# A nanobody against a PqqD family peptide chaperone

The target is an HPr-rel-A system PqqD family peptide chaperone from Alphaproteobacteria, or possibly one domain of it. The binding site combines a strand, a short loop and neighbouring helices, and the binder is a 124-residue nanobody.

Target sequence: MTQKIRRNDDVFTAPVDGTILLLNAETGSYHGLSPVASRIWELLADPTDETALVSQLLAEFAVTPEQCAREVTDFLAALRARGLIDET

Starting nanobody: QVQLQESGGGLVQAGESLRLSCAASGGTSSIYYMGWFRQAPGKEREFVASISRSGSTYYAMDFVKGRFTISRDNSKNTLYLQMNSLKPEDTAVYYCAAAGLIMSLFEDDAYHYWGQGTQVTVSS

Predicted structure:
Amino acid sequence: MTQKIRRNDDVFTAPVDGTILLLNAETGSYHGLSPVASRIWELLADPTDETALVSQLLAEFAVTPEQCAREVTDFLAALRARGLIDET
Amino acid sequence: QVQLQESGGGLVQAGESLRLSCAASGGTSSIYYMGWFRQAPGKEREFVASISRSGSTYYAMDFVKGRFTISRDNSKNTLYLQMNSLKPEDTAVYYCAAAGLIMSLFEDDAYHYWGQGTQVTVSS
């Protein structure tokens, strides 16, 4: 029953020194993701959920559970507002 | 609660330099990125530069190319922006901003903490 999220296929990416530059071909806008945000973008290649994302990031990065959960929520909201992720 | 206080703004002639400072206080352990944004009258606030806790730097497009340098002193929790060869189009209110680890570097909505701004005016 958990709703899944996945990155939108209409976004071009380019790696730049450990970050990901996103280009929305429809609007021409671009966004530079921090290294940890870039890792989330990679994980969004397959359907997942917020709980799974947080669990994976806590295993990979030195961040408190409270900060990680808050920042993942905010980042996903920003991606959603820009049409960069799909809900299922 | 994190607080950010800018200083160093003012009136200068074109071609001159200014150095902006931003002191961070409060619960700064959650801060990883600190940056500068600016807003000219009647325009949207735009990204200038950002720097990570480890010293990685990110600059806006060509308008700051080679003229602006962002730096950070982690022992003093202070962010700097050295602005050289200033032009009238650099006139704006400059804001200090801070964020955690997971964010889109160029977007103001990715930054959780903001200063009050400092005015920079460059006359021709």

Numbering is sequential along each chain and follows no antibody convention. All structures and binding effects here are computed, not measured, and may be mistaken.

In the starting model, the nanobody's third complementarity-determining region (CDR3) runs beside target residues Tyr30 to Ser34 and reaches the helix carrying Glu71, Phe75 and Arg82. Each candidate makes one substitution in the current lead, the best design so far, and is compared with it.

## CDR3 and the neighbouring CDR1

The first candidate is Ser104Gly, in CDR3, where the serine only grazes target His31, Gly32, Leu33 and Phe75. Predicted affinity falls, and no reliable binding pose emerges. Glycine may leave the loop too flexible, while removing what little contact serine provides.

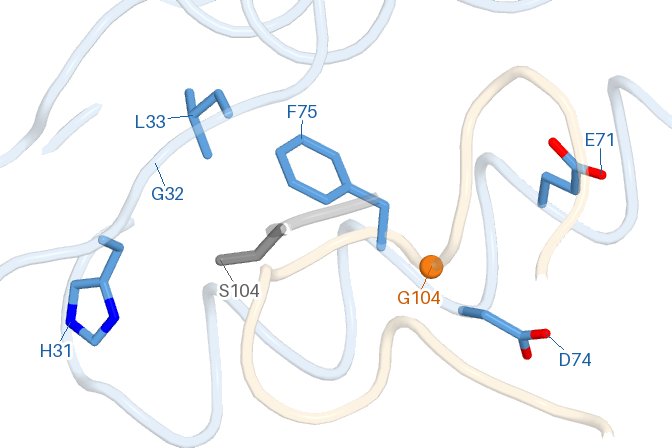
Ser104Gly laid onto the earlier pose near target His31, Leu33 and Phe75, with the old side chain gray, the new residue orange and target residues blue. Dashes in these pictures mark polar contacts in a single prediction; some don't hold up in repeat predictions, and the text doesn't count them.

Ser30Arg alters a CDR1 residue linked to target Gln67 by a backbone hydrogen bond. The substitution is predicted to be neutral. The bond survives, and the arginine lies near the like charge of target Arg70, apparently with room to avoid serious repulsion. The starting design remains the current lead.

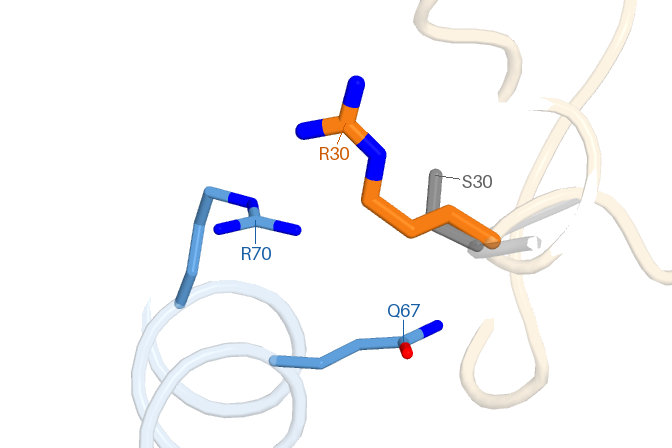
Ser30Arg beside target Gln67 and Arg70.

Gly100Ala adds a methyl group to CDR3 where the glycine makes slight contact with target Gln67 and Glu71. This is predicted to diminish binding sharply, and the candidate cannot be placed with confidence. Glycine fits tight spaces and adopts backbone angles that other residues resist; either property could matter here.

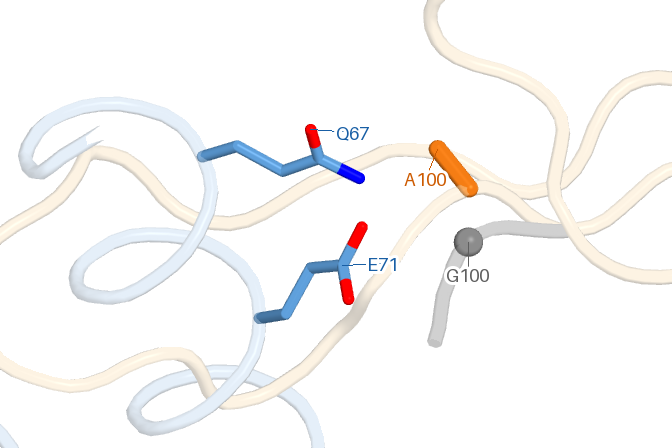
Gly100Ala laid onto the earlier pose near target Gln67 and Glu71.

Phe106Leu replaces a CDR3 ring that rests against target Tyr30, His31 and Gly32. Predicted affinity falls steeply, leaving no dependable model of the complex. Because glycine has no side chain, this stretch of strand offers a flat surface, which a broad ring probably covers better than leucine can.

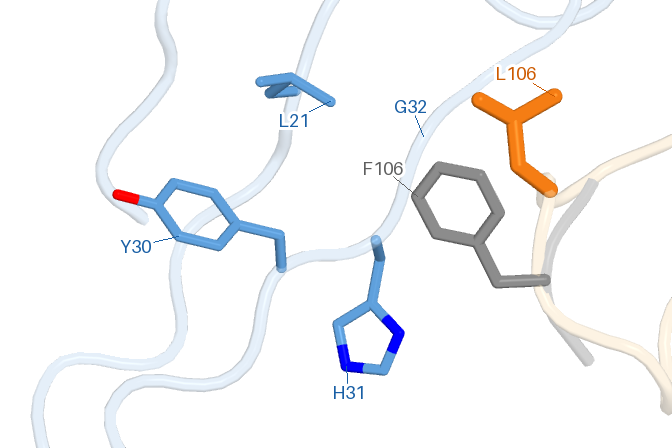
Phe106Leu near target Leu21, Tyr30, His31 and Gly32.

In CDR1, Tyr33Ile exchanges the nanobody tyrosine that packs against target Ser34. The change is predicted to be strongly deleterious and yields no convincing pose. That modest contact hardly explains so large a loss, so the ring may also support the nanobody's own loops.

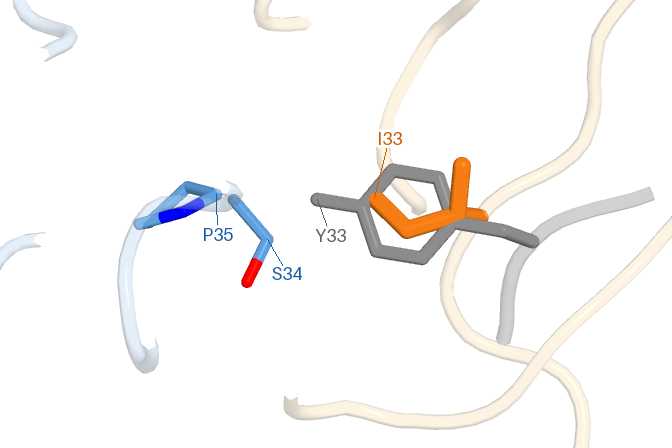
Tyr33Ile beside target Ser34 and Pro35.

Gly100Arg puts a long, positive side chain on the CDR3 position that brushes target Gln67 and Glu71. Predicted affinity drops heavily, with no trustworthy pose. A nearby glutamate might seem to invite arginine, but alanine is also poorly tolerated, suggesting that this position needs glycine's small size or backbone freedom. The current lead is still the starting design.

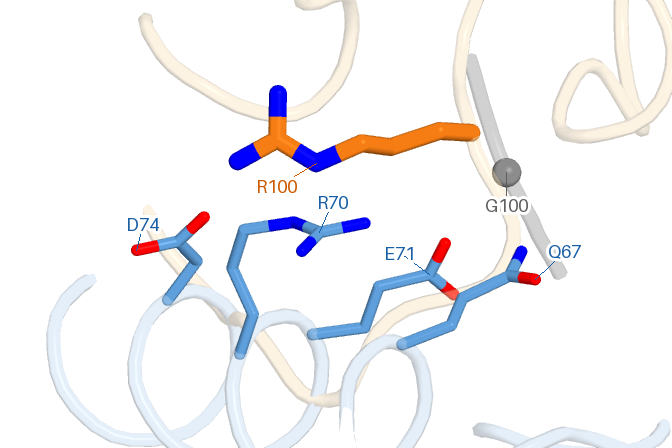
Gly100Arg laid onto the earlier pose near target Gln67, Arg70, Glu71 and Asp74.

## Along the target's strand and helices

Met103Ile changes a CDR3 residue that packs on target Ser34 and hydrogen-bonds to it, including backbone to backbone. It is predicted to boost binding. The hydrogen bonds persist while the packing is lost, so the contacts do not explain the gain. Isoleucine branches at its beta carbon and favors an extended backbone, which may steady the pairing in this pose. This candidate becomes the current lead.

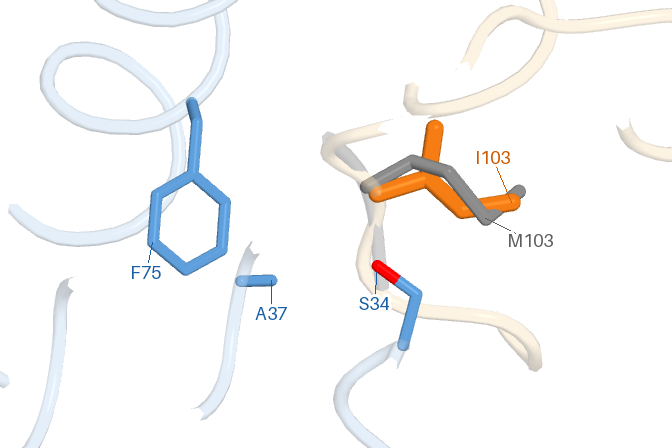
Met103Ile near target Ser34, Ala37 and Phe75.

Leu105Tyr enlarges a CDR3 residue that pairs its backbone with target Gly32 and packs on Gly32 and Ser34. Predicted affinity falls markedly, and the placement of the binder becomes uncertain. A rigid ring may be too bulky to let the backbones meet.

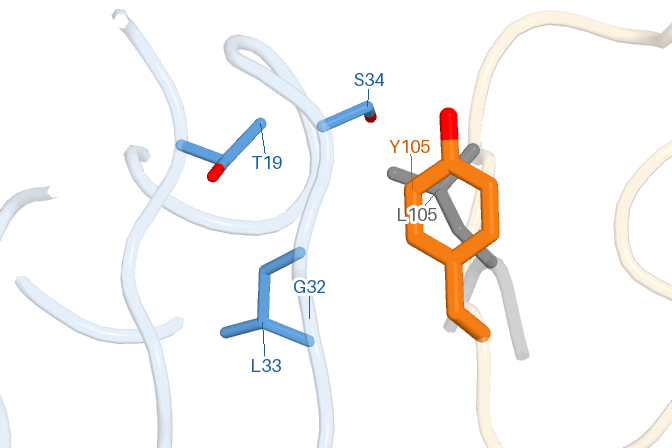
Leu105Tyr near target Thr19, Gly32, Leu33 and Ser34.

Leu105Arg tests a flexible, charged side chain in place of the same leucine against target Gly32 and Ser34. This too is predicted to be strongly deleterious, without a credible pose. Tyrosine and arginine are both longer and more polar than leucine, so the position appears to prefer a compact, nonpolar residue.

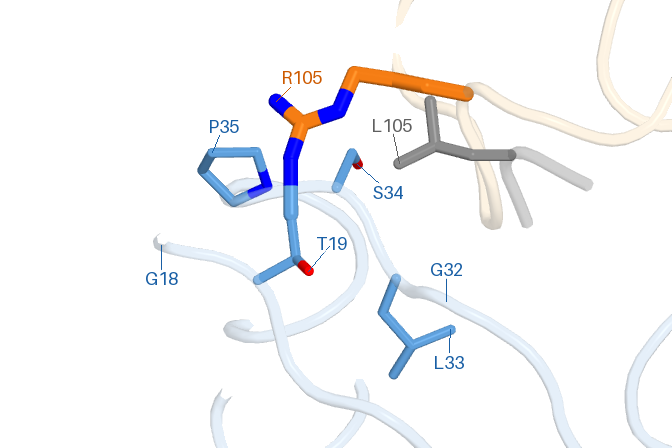
Leu105Arg near target Thr19 and the stretch from Gly32 to Pro35.

Ile102Arg replaces the CDR3 residue lodged among target Val36, Ala37, Ile40, Glu71 and Phe75, with a backbone hydrogen bond to Glu71. The substitution is predicted to diminish binding greatly, and no pose is well supported. Despite the glutamate, this pocket between helices is mostly hydrophobic, and burying a charge there is probably costly. The current lead still carries only Met103Ile.

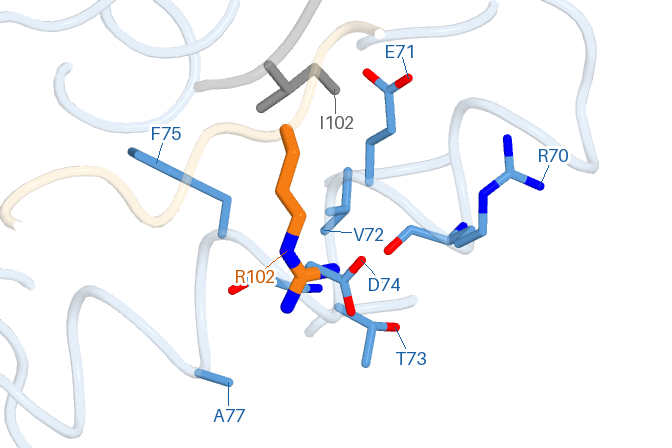
Ile102Arg laid onto the earlier pose near target Glu71, Asp74 and Phe75.

## The rim of the site

Ser30Asn revisits the CDR1 serine and its backbone hydrogen bond to target Gln67. Predicted affinity is essentially unchanged. Asparagine packs against Gln67 in place of the bond. With serine, arginine and asparagine all faring alike, this position seems to contribute little, and serine is kept.

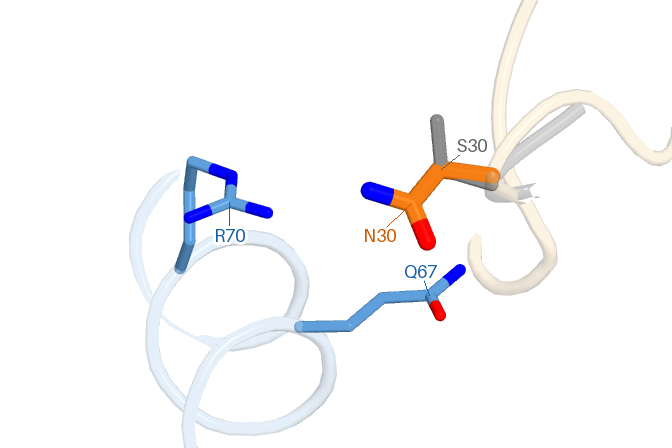
Ser30Asn beside target Gln67 and Arg70.

His112Tyr swaps a histidine near the end of CDR3 that hydrogen-bonds to target Asp74. The predicted effect is neutral. Tyrosine also bonds to Asp74 and adds packing against Glu71, but extra contact at an exposed edge may be worth little. The current lead retains histidine.

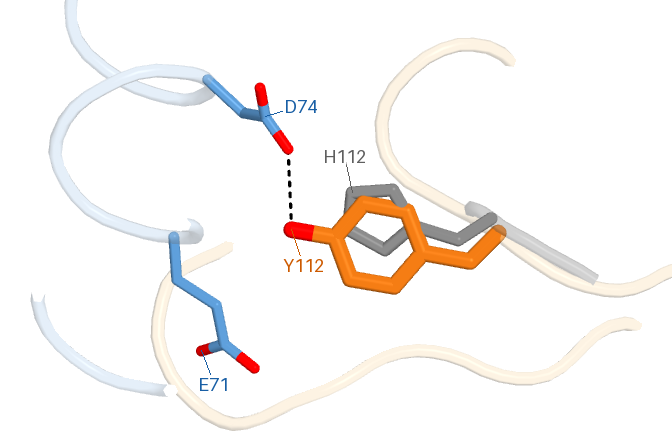
His112Tyr beside target Glu71 and Asp74.

## The middle of CDR3

Ile103Lys introduces a charge at the residue whose backbone pairs with target Ser34. Predicted affinity falls a long way, and the complex has no reliable pose. Lysine could form the same backbone bonds, so its side chain is the likely problem. Methionine is also long and flexible yet is tolerated, which points to the charge.

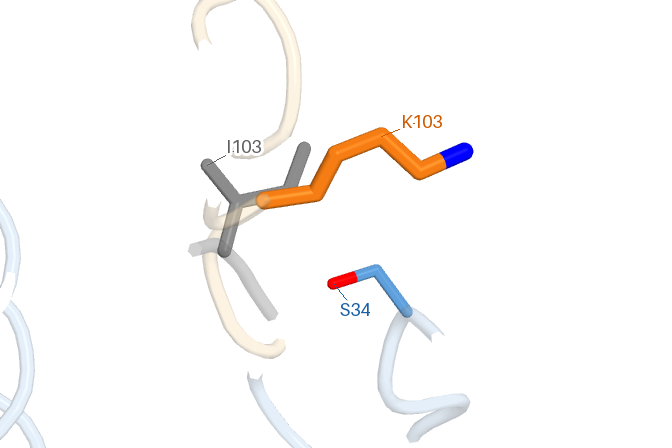
Ile103Lys beside target Ser34.

Ser104Met lengthens the residue that lightly touches target His31, Gly32, Leu33 and Phe75. The substitution is predicted to be beneficial. Methionine packs against His31, Leu33, Phe75, Ala78, Leu79 and Arg82, apparently filling a second, largely hydrophobic pocket between strand and helix that serine leaves mostly empty. The current lead now carries Met103Ile/Ser104Met.

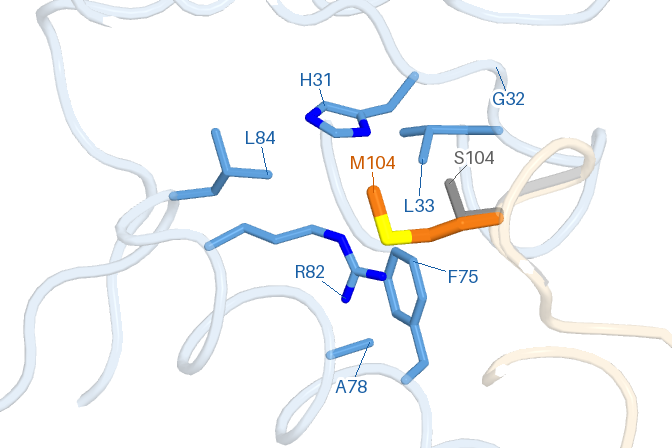
Ser104Met among target His31, Leu33, Phe75, Ala78 and Arg82.

Met104Ile puts a shorter, branched side chain where methionine contacts that pocket, from target His31 and Leu33 across to Leu79 and Arg82. Predicted affinity falls sharply. Isoleucine keeps His31, Phe75 and Arg82 but loses Leu33, Ala78 and Leu79, and the nanobody's Phe106 loses its packing on His31. Hydrophobicity alone is evidently insufficient: branching next to the backbone may crowd the entrance while leaving the interior unfilled. Methionine stays.

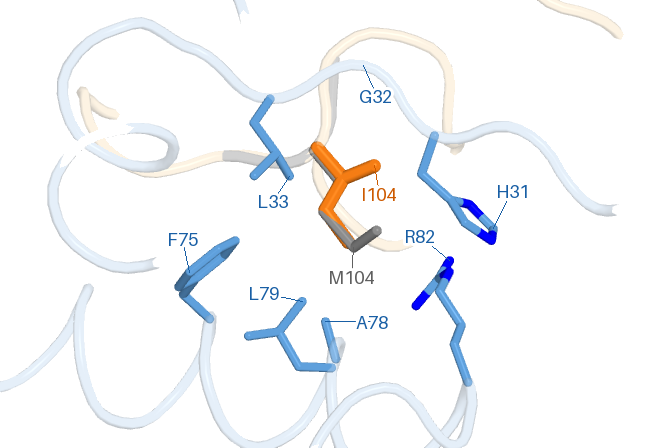
Met104Ile among target His31, Leu33, Phe75, Ala78, Leu79 and Arg82.

## CDR3 from residue 101 to 105

Leu101Gln makes a polar replacement for a leucine that packs on target Val36 and has backbone hydrogen bonds to Ser34 and Glu71. It is predicted to boost binding. Glutamine packs on Glu71, and the whole pose shifts. The nanobody's Ile102 gains a backbone hydrogen bond to Ser34 but loses its packing on Ala37, Ile40 and Glu71. Outside CDR3, Tyr58 of CDR2 gains contact with target Pro35, and framework Met61 with target Leu21.

In effect, CDR3 slides along the target by one residue. Ile103 takes over the pocket between the helices, Met104 pairs with Ser34, Leu105 enters the second pocket and Phe106 pairs with Gly32. The gain probably reflects this rearrangement more than glutamine's own contact. The current lead becomes Leu101Gln/Met103Ile/Ser104Met.

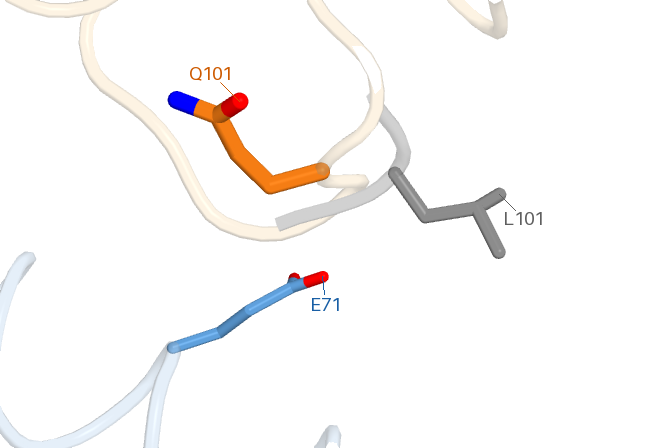
Leu101Gln beside target Glu71, with the previous binder laid onto the new pose.

Leu105Met alters the leucine that now packs against target Leu33, Phe75, Ala78, Leu79 and Arg82. This is predicted to be deleterious. Methionine sits outside the pocket, pairing its backbone with Gly32 and packing on Leu33 and Ser34, much as residue 105 does in the starting design. Leucine may therefore help hold the shifted alignment, and it is retained.

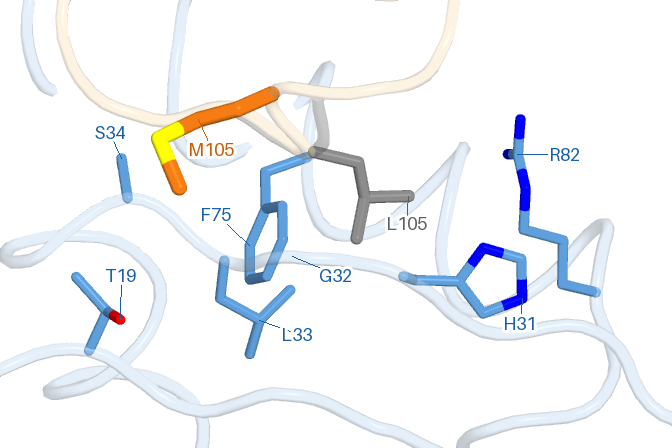
Leu105Met near target Gly32, Leu33, Ser34, Phe75 and Arg82.

Ile103Met restores the original residue in a new setting, where isoleucine packs on target Val36, Ala37, Ile40, Glu71 and Phe75 and has a backbone hydrogen bond to Glu71. Predicted affinity holds about level. Methionine keeps that bond and the packing on Val36, Ile40 and Glu71, while trading Ala37 and Phe75 for Leu57, Cys68 and Val72. Isoleucine's earlier advantage thus seems specific to its old place beside Ser34. The current lead is unchanged.

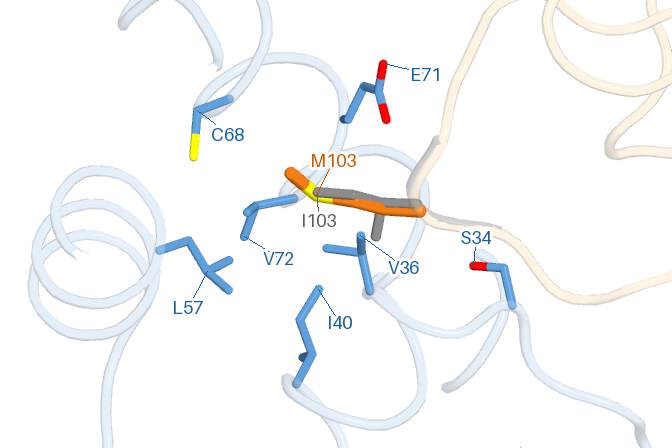
Ile103Met among target Val36, Ile40, Leu57, Cys68, Glu71 and Val72.

## The complete interface

The best design overall is Leu101Gln/Met103Ile/Ser104Met. Its predicted binding is far stronger than that of the starting nanobody, and its interface is modelled with confidence.

Final nanobody: QVQLQESGGGLVQAGESLRLSCAASGGTSSIYYMGWFRQAPGKEREFVASISRSGSTYYAMDFVKGRFTISRDNSKNTLYLQMNSLKPEDTAVYYCAAAGQIIMLFEDDAYHYWGQGTQVTVSS

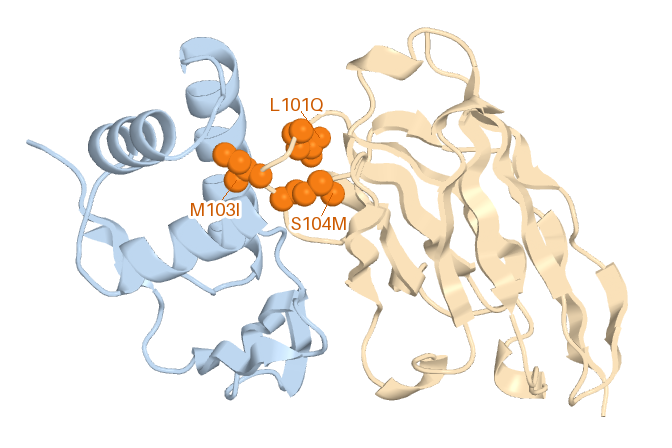
The final complex, with the target pale blue, the binder pale orange and the side chains that differ from the start as orange spheres.

The predictions favor a CDR3 that fills both hydrophobic pockets while pairing its backbone with the target. In the final pose, nanobody position 103 occupies the pocket lined by target Val36, Ile40 and Phe75, and accepts isoleucine or methionine. Position 105 occupies the pocket lined by target Leu33, Phe75, Ala78 and Leu79, and prefers leucine to methionine. Met104 and Phe106 supply the backbone bonds to target Ser34 and Gly32, and glutamine at 101 favors this alignment.

Around that core, nanobody Glu107 and Asp109 form salt bridges with target Arg82, and Tyr58 and Met61 extend the interface, though none of these is tested by substitution. Positions 30 and 112 tolerate the changes tried without predicted gain. Results from before the shift favor keeping glycine at 100 and aromatic rings at 33 and 106. They argue against positive charges at 102, 103 and 105, tyrosine at 105, and glycine or isoleucine at 104. Because the loop can slide, each preference is best read alongside the part of the target that the residue faces.